# Mutating an antibody Fv against a bacterial ABM domain-containing protein

The target is a bacterial ABM domain-containing protein: MVTHLHVGFKIKNYEQWKQGYDASAKLRKASGEISFQVFRNVDDPNTVTVLSAQKSAEKVQAFLDSPDLKARMKAAGIIEMGRMLIMEQMDSGTH

The starting Fv, numbered sequentially along each chain: VH: QVQLVQSGAEVKKPGASVKVSCETSGYSFLVRPISWVRQAPGHGLEWMGWILAVMDTTNYAQKLQGRVTMTTDTSTSTAYMELRSLRSDDTAVYYCARGLYNFEPAKYWGQGTLVTVSS VL: DIQMTQSPSSVSASVGDRVTITCRASQGISNGLAWFQHKPGKAPKLLIYAASSLQSGVPSRFSGSGSGTDFTLTISSLQPEDFATYYCQQTYTRRYTFGQGTRLEIK

The two are predicted to dock like this:
Amino acid sequence: MVTHLHVGFKIKNYEQWKQGYDASAKLRKASGEISFQVFRNVDDPNTVTVLSAQKSAEKVQAFLDSPDLKARMKAAGIIEMGRMLIMEQMDSGTH
Amino acid sequence: QVQLVQSGAEVKKPGASVKVSCETSGYSFLVRPISWVRQAPGHGLEWMGWILAVMDTTNYAQKLQGRVTMTTDTSTSTAYMELRSLRSDDTAVYYCARGLYNFEPAKYWGQGTLVTVSS
Amino acid sequence: DIQMTQSPSSVSASVGDRVTITCRASQGISNGLAWFQHKPGKAPKLLIYAASSLQSGVPSRFSGSGSGTDFTLTISSLQPEDFATYYCQQTYTRRYTFGQGTRLEIK
């Protein structure tokens, strides 16, 4: 079952964060990431939200337990981690 | 499957420090805050603070600022709470606790650690 | 910091009674409110999260309601094992706060 990870960050610099985020793409794919969406807060552009589709909740937990996660987040210039949710998608659509 | 196991009871004199450990098992140590909560005899629950290991971010209760330090050791998945300049009214049972997500109430609790501060 | 005020401070009730405990926040906290049960010698037990969501394994006689500043815990039919002290807690802000507690004594 596809699982979604919602996580927010307060960051020092978007370009620094995005470079680190892009550099992790292979690792995220190997850990089960199917797709991702990156959002910047319009009123506070140093607040970023990531919505990530994952192959399973189990794979999300394994990624979150990765031993190098702390070092990667620090190097990306993350100041604060906001609310993180592991969610099941109940509906989607387009109009 | 998430377990929190705390260090044993301590007896301290006023002015000393105490450091309580909380070894966690299960997953998500890095990304889920560990809170510390205490209860003095005859008093209610008091939230002391939390620490988020992945960021080394702490938030302490206002009245404890300057006296409390929370740390983690990620290699052993252990959280620590140190309270300095102990007073007799710091006598309490100290709990570590963890929710499922940040900014969530704690579902998982340690067994508690009695700290007694007496002359 | 947000202050949480519980009412009443204590209540005596009989098995089978309906018991209501209230919690008031000093400012709006949306649904960022939880209820805990605490018995001597045991760790606190989470009953209700997000104001009204029943935690897994908690009997359905427990329910929560409210949003914003005014919240209620209800026990629809009091059981002997419900003798405890009950706490509300907000986690809406980064510095969590407990209410002062409500002692429930079975008469």
């Amino acid at each position: 079952m596809v699982t979604h990870l919602h996580v927010g960050f307060k960051i020092k610099n978007y370009e620094q964060w995005k470079q680190g985020y892009d550099a992790s793409a292979k690792l995220r794919k190997a850990s089960g990431e199917i797709s991702f969406q990156v959002f910047r807060n319009v009123d506070d552009p140093n607040t970023v939200t990531v919505l990530s589709a994952q192959k399973s909740a189990e794979k999300v937990q394994a990624f979150l337990d990765s031993p190098d996660l702390k070092a990667r987040m620090k190097a990306a210039g993350i100041i604060e981690m906001g609310r993180m949710l592991i969610m099941e998608q109940m509906d989607s659509g387009t109009h | 499957q998430v377990q929190l196991v705390q260090s044993g009871a301590e007896v301290k004199k006023p002015g000393a420090s105490v450091k309580v450990s909380c070894e966690t098992s299960g997953y998500s140590f890095l990304v889920r805050p560990i809170s510390w909560v205490r209860q003095a005899p005859g008093h209610g629950l008091e939230w002391m603070g939390w620490i988020l290991a992945v960021m080394d971010t702490t938030n302490y209760a206002q009245k404890l600022q300057g006296r409390v330090t929370m740390t983690t050791d990620t290699s052993t998945s252990t959280a620590y709470m140190e309270l300095r300049s102990l007073r007799s009214d710091d006598t309490a049972v100290y709990y570590c606790a963890r929710g499922l997500y940040n900014f969530e109430p704690a579902k998982y609790w340690g067994q508690g650690t009695l700290v007694t501060v007496s002359s | 910091d947000i202050q949480m005020t519980q009412s009443p401070s204590s209540v005596s009730a009989s098995v089978g009674d309906r018991v209501t405990i209230t919690c008031r926040a000093s400012q709006g906290i949306s649904n960022g409110l939880a209820w805990f049960q605490h018995k001597p010698g045991k760790a606190p037990k989470l009953l209700i999260y997000a104001a009204s969501s029943l935690q897994s394994g908690v009997p359905s006689r427990f329910s929560g309601s409210g949003s914003g500043t005014d919240f209620t815990l209800t026990i629809s039919s009091l059981q002997p094992e419900d003798f405890a002290t009950y706490y509300c807690q907000q986690t809406y802000t980064r510095r969590y706060t407990f209410g002062q507690g409500t002692r429930l004594e079975i008469k």

All structures and effects described here come from computational prediction and may differ from real binding.

## CDR-H3 and target residues 83 to 86

The binder is modified through heavy-chain Y101Q, and its predicted affinity holds steady. The tyrosine packs against target M84, L85 and I86 and hydrogen-bonds to the I86 backbone. Glutamine only grazes target R83, M84 and L85, and heavy-chain F103 loses its packing on R83. The tyrosine's contacts appear dispensable, but with no gain the starting design remains the baseline, the best design so far.

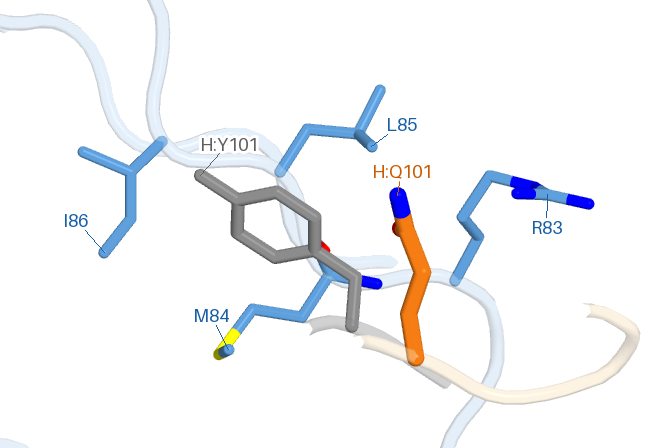
Heavy-chain Y101Q beside target R83, M84, L85 and I86, with the old side chain gray, the new one orange and target residues blue. The close-ups each come from a single predicted structure, whose polar contacts are dashed; the text goes by what most predictions agree on, which may be fewer bonds.

## CDR-H1, CDR-H2 and the target's helical face

The mutant combining heavy-chain L52E/V54I/T57G with light-chain R94A is predicted to bind much less strongly. In the baseline, heavy-chain L52 rests on target M81, V54 on target L69, K70 and M73, and T57 brushes target I79. Light-chain R94 forms a salt bridge with target E80. The mutant cannot be placed reliably. A charge beside methionine and a deleted salt bridge are both plausible costs, but cannot be separated here.

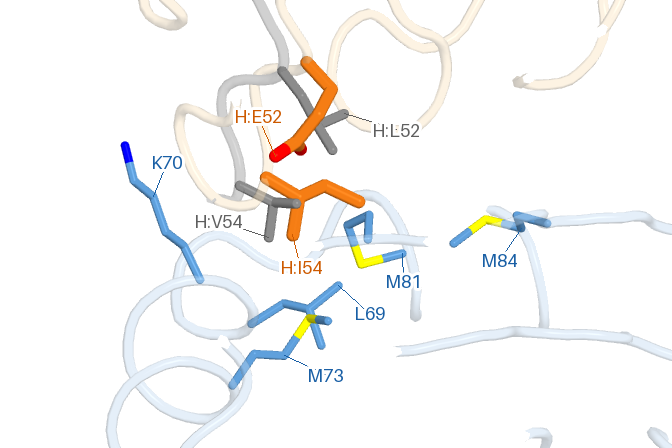
Heavy-chain L52E/V54I with target L69, K70, M73, M81 and M84.

If heavy-chain Y27Q/M55W/D56Y is made, the binder is expected to bind far worse. The original residues supply, respectively, packing on target Q61, packing on target M73, I78 and I79, and a salt bridge to target K70. No dependable complex emerges. Added bulk and lost charge pairing could each contribute.

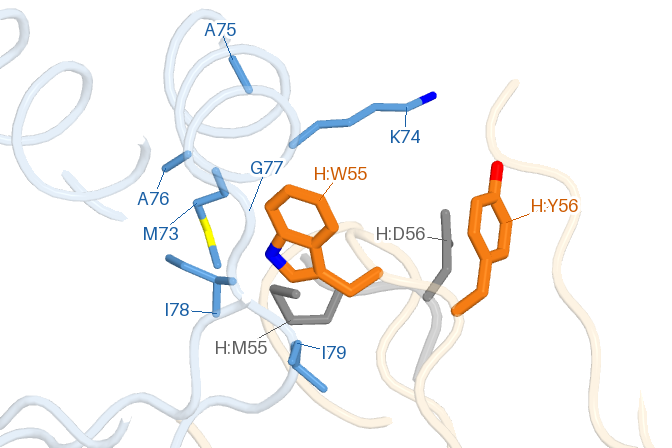
Heavy-chain M55W/D56Y near target M73, K74, I78 and I79.

A single change is made: heavy-chain S28D. The predicted outcome is a steep decline in binding. The serine hydrogen-bonds to target Q61 and, through a backbone bond, to target D65. The mutant's position is uncertain, but bringing a carboxylate close to D65 plausibly causes repulsion.

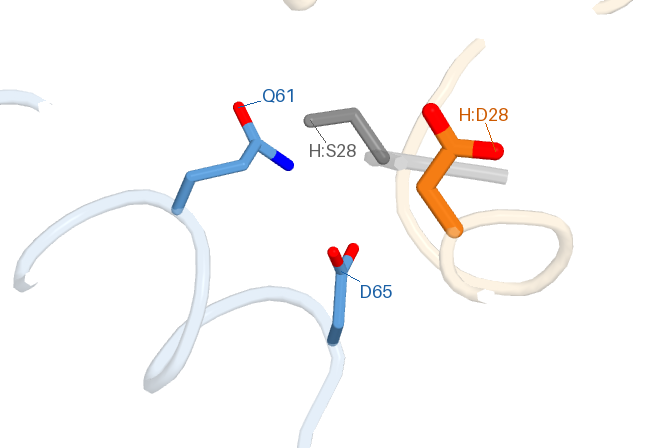
Heavy-chain S28D beside target Q61 and D65.

Computed for heavy-chain V54I/M55F with light-chain S30Y/T91D: much weaker binding. Both heavy-chain mutations enlarge side chains already touching target M73, while neither light-chain position has a steady contact in the baseline. Crowding is possible, but without a trustworthy binding mode the cause stays open.

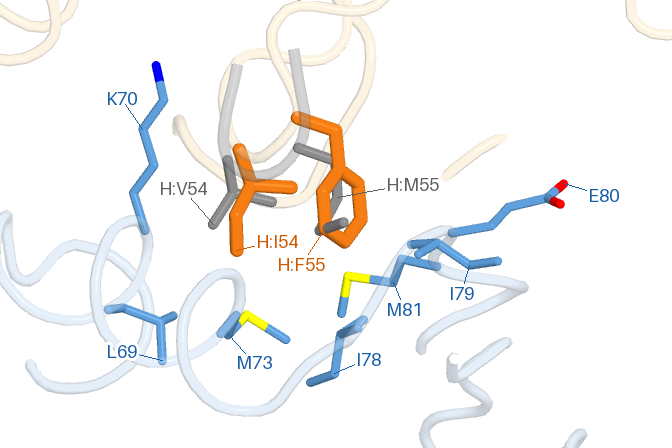
Heavy-chain V54I/M55F with target L69, K70, M73 and I78 to M81.

It seems from the prediction that the heavy-chain M55L mutant binds far more strongly than the baseline. Leucine keeps methionine's packing on target M73 and I78 and exchanges I79 for E80 and M81. Elsewhere, heavy-chain Y101 stops packing on target M84, and F103 on target R83. A shorter, branched side chain may fit this largely hydrophobic patch better, with less flexibility to lose on binding. This mutant becomes the baseline.

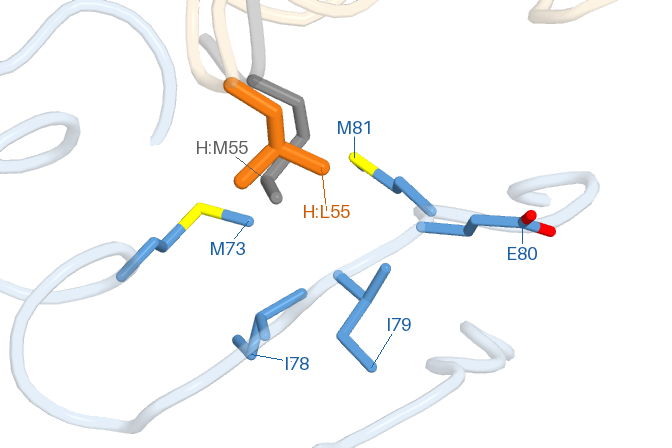
Heavy-chain M55L among target M73, I78, I79, E80 and M81.

With heavy-chain R32P, modelled affinity stays about level. Arginine only skims target Q61 and M84, and proline has no steady contact. Heavy-chain S28 trades its hydrogen bond to target Q61 for one to the L64 backbone, and V31 leaves target M84, while Y101 and F103 regain packing on target I86 and R83. These shifts may cancel, and the baseline keeps R32.

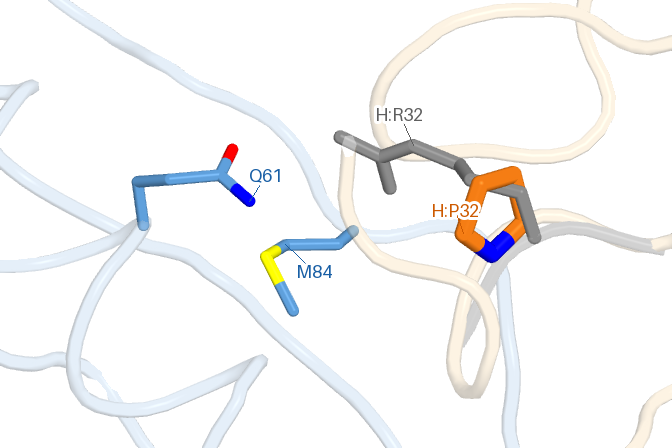
Heavy-chain R32P near target Q61 and M84.

The heavy-chain L30V/L52I/D56P mutant is expected to bind much less strongly. It alters the leucine lying on target D65 and L69, reshapes the one on target M81, and removes the charge paired with target K70. Proline also restricts the loop backbone. No convincing complex is predicted, and no single mutation can be blamed.

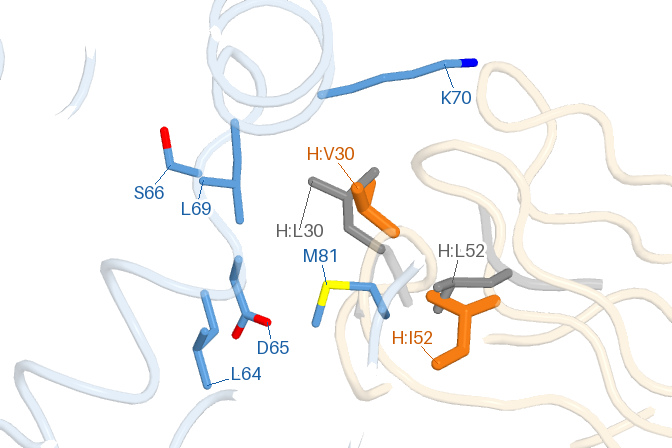
Heavy-chain L30V/L52I with target L64, D65, L69, K70 and M81.

If heavy-chain V54I/L55M/Y101Q and light-chain G32Y are made, the binder is predicted to bind worse. Heavy-chain I54 keeps valine's partners, but M55 packs only on target I78 and I79, giving up M73, E80 and M81. Heavy-chain Q101 and light-chain Y32 make glancing contacts. Heavy-chain F103 regains packing on target R83, while E104 loses its salt bridge to that arginine. Undoing the favorable leucine is the likeliest cause, though it is not isolated here.

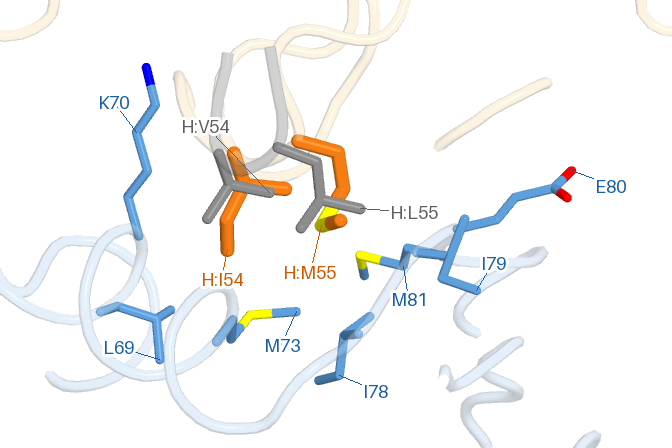
Heavy-chain V54I/L55M with target L69, K70, M73 and I78 to M81.

Next comes heavy-chain L52D, and the computed outcome is a large decline. Aspartate still touches target M81, but burying a charge against methionine probably costs water interactions that nothing replaces. Heavy-chain S28 rearranges its hydrogen bonds, losing target Q61, and V31 comes off target L64. New contacts from heavy-chain R32 to the target M84 backbone and from V54 to target M81 do not appear to compensate.

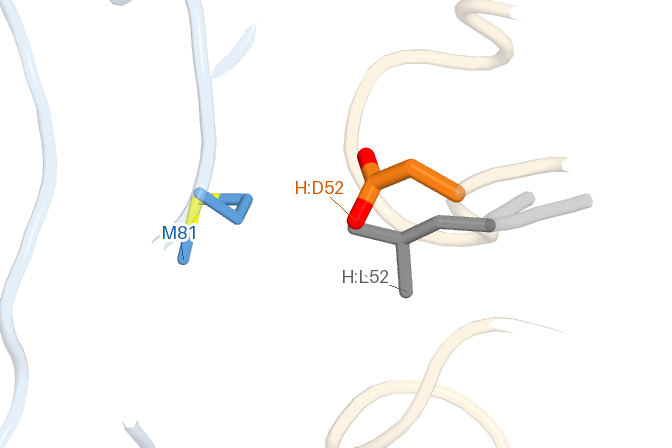
Heavy-chain L52D against target M81.

Computed for heavy-chain V54R: far weaker binding. Valine nestles against target L69, K70 and M73, whereas the arginine mutant finds no well-defined placement. A long, positive side chain probably suits neither the hydrophobic surface nor the neighboring lysine.

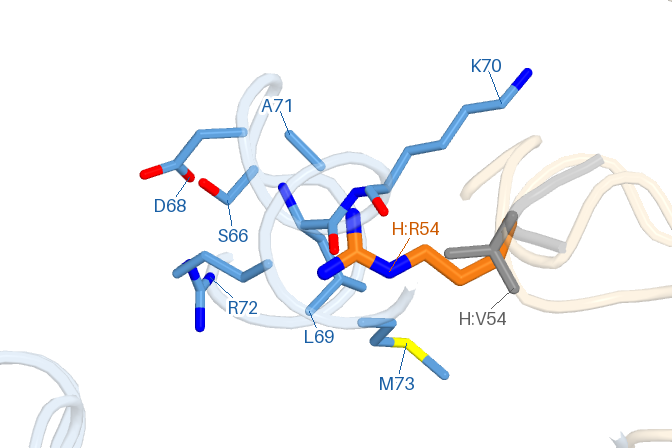
Heavy-chain V54R, laid onto the baseline's pose, near target L69, K70 and M73.

The heavy-chain L30F/R32T/E104D mutant seems, in the prediction, to bind much less strongly than the baseline. Phenylalanine keeps target D65 but touches P67 in place of L69. Threonine drops arginine's faint contacts, aspartate preserves the salt bridge to target R83, and heavy-chain Y101 gains packing on target I86. Since position 32 tolerates proline, suspicion falls on the lost L69 packing, although the mutations are not separated.

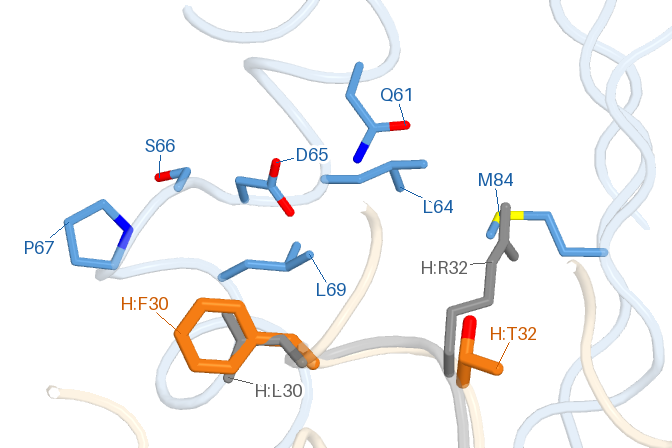
Heavy-chain L30F/R32T with target Q61, D65, P67, L69 and M84.

## Target D65 and the loop around R83

The binder is modified through heavy-chain S28G/F103G/K107A and light-chain G32Y, and its predicted affinity rises. Heavy-chain G28 loses the hydrogen bond to target Q61 but retains the backbone bond to D65. Heavy-chain G103 gives up packing on target M81 and G82, only brushing R83, and position 107 has no steady contact before or after.

Light-chain Y32 now packs on target R83, light-chain T91 makes a backbone hydrogen bond with it, and heavy-chain Y101 packs on target I86. Aromatic rings pair well with arginine, but G32Y also appears in an earlier unfavorable mutant, so credit stays with the group. All four mutations enter the baseline.

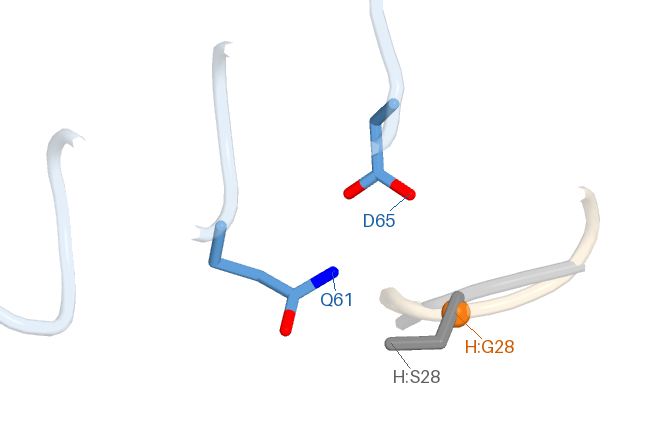
Heavy-chain S28G beside target Q61 and D65.

The heavy-chain P33Q/Y101L/G103Y mutant is predicted to bind more strongly. Position 33 stays without steady contact, and leucine preserves the packing on target I86. Where glycine offers little, Y103 packs on target G82 and R83, hydrogen-bonds to the M81 backbone and makes a backbone hydrogen bond with R83. Heavy-chain N102 also gains packing on target R83 and hydrogen bonds to the G82 and M84 backbones. This network plausibly explains the gain, though no mutation is tested alone. All three are carried forward.

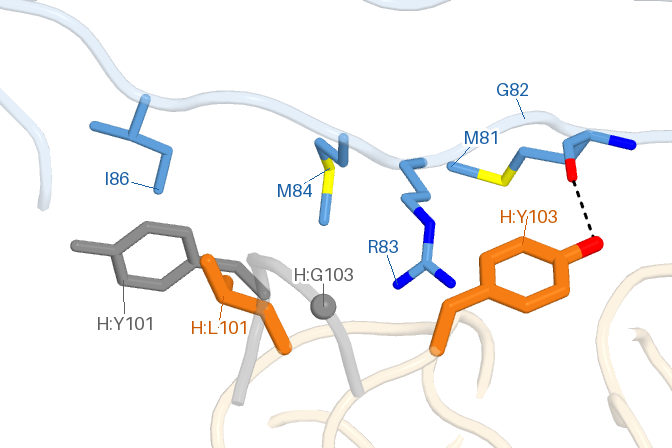
Heavy-chain Y101L/G103Y with target M81, G82, R83, M84 and I86.

## CDR-H2 near target K70 and I79

If heavy-chain D56Y is made, the binder is expected to bind far worse. The aspartate now forms salt bridges with target K70 and K74, whereas tyrosine only grazes K70. The binder shifts, losing the backbone hydrogen bond between heavy-chain A53 and target K70, and the packing of L101 on target I86. Charge pairing here appears to anchor the wider interface, consistent with both earlier mutants that replace D56.

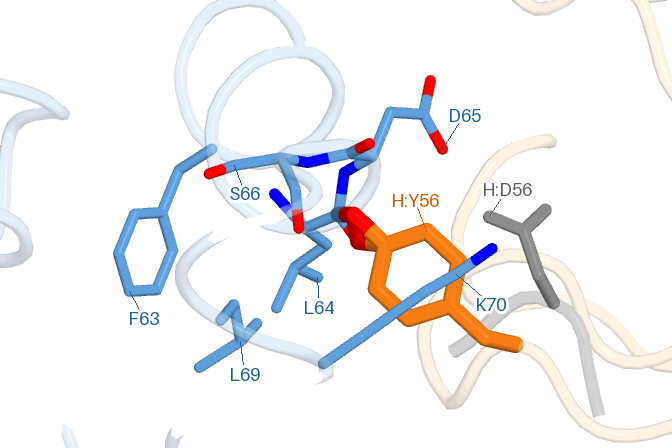
Heavy-chain D56Y near target D65, L69 and K70, with the old binder laid onto the new pose.

Another change is made: heavy-chain T57V. The predicted outcome is essentially no change. The two side chains have similar shapes and both only brush target I79, so the hydroxyl seems unimportant. The baseline keeps threonine.

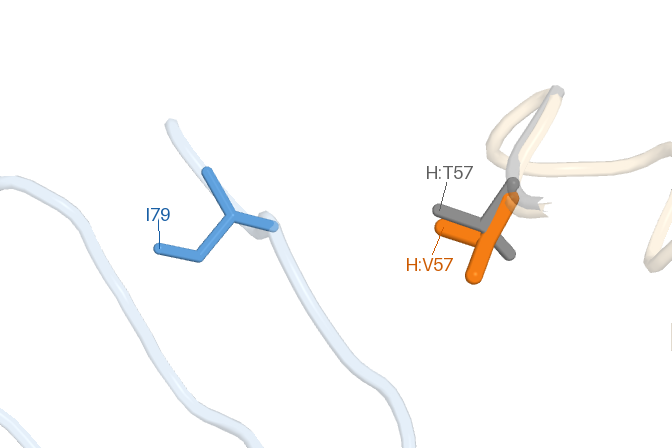
Heavy-chain T57V beside target I79.

## What the target wants from a binder

The best design carries heavy-chain S28G/P33Q/M55L/Y101L/F103Y/K107A and light-chain G32Y. It has a confidently modelled interface and is predicted to bind far better than the start.

Its sequence is: VH: QVQLVQSGAEVKKPGASVKVSCETSGYGFLVRQISWVRQAPGHGLEWMGWILAVLDTTNYAQKLQGRVTMTTDTSTSTAYMELRSLRSDDTAVYYCARGLLNYEPAAYWGQGTLVTVSS VL: DIQMTQSPSSVSASVGDRVTITCRASQGISNYLAWFQHKPGKAPKLLIYAASSLQSGVPSRFSGSGSGTDFTLTISSLQPEDFATYYCQQTYTRRYTFGQGTRLEIK

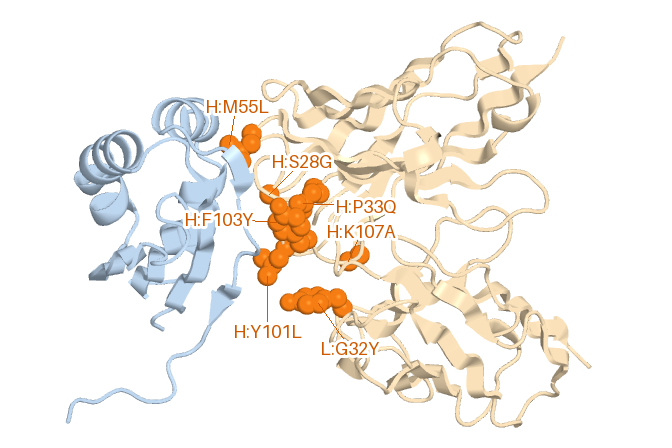
The final complex, with the target pale blue, the binder pale orange and side chains that differ from the start as orange spheres.

The predictions favor medium-sized aliphatic side chains on the patch formed by target L64, L69, M73, I78 and M81. Heavy-chain L30, V31, L52, V54 and L55 fill this role, with leucine at 55 the clearest single gain. Beside them, target K70 and K74 call for a negative charge, supplied by heavy-chain D56.

Around target R83, the favored arrangement combines aromatic packing from heavy-chain Y103 and light-chain Y32 with hydrogen bonds from heavy-chain N102 and Y103 to the target backbone. This evidence comes from grouped mutations. Heavy-chain positions 32, 57 and 101 appear more tolerant, and a small, neutral residue at 28 keeps the backbone bond to target D65.

The predictions argue against charges at heavy-chain 52 and 54, an acid at 28 beside target D65, and removing the aspartate at 56. Aromatic side chains at heavy-chain 30 and 55 also look unfavorable, although they appear only alongside other mutations.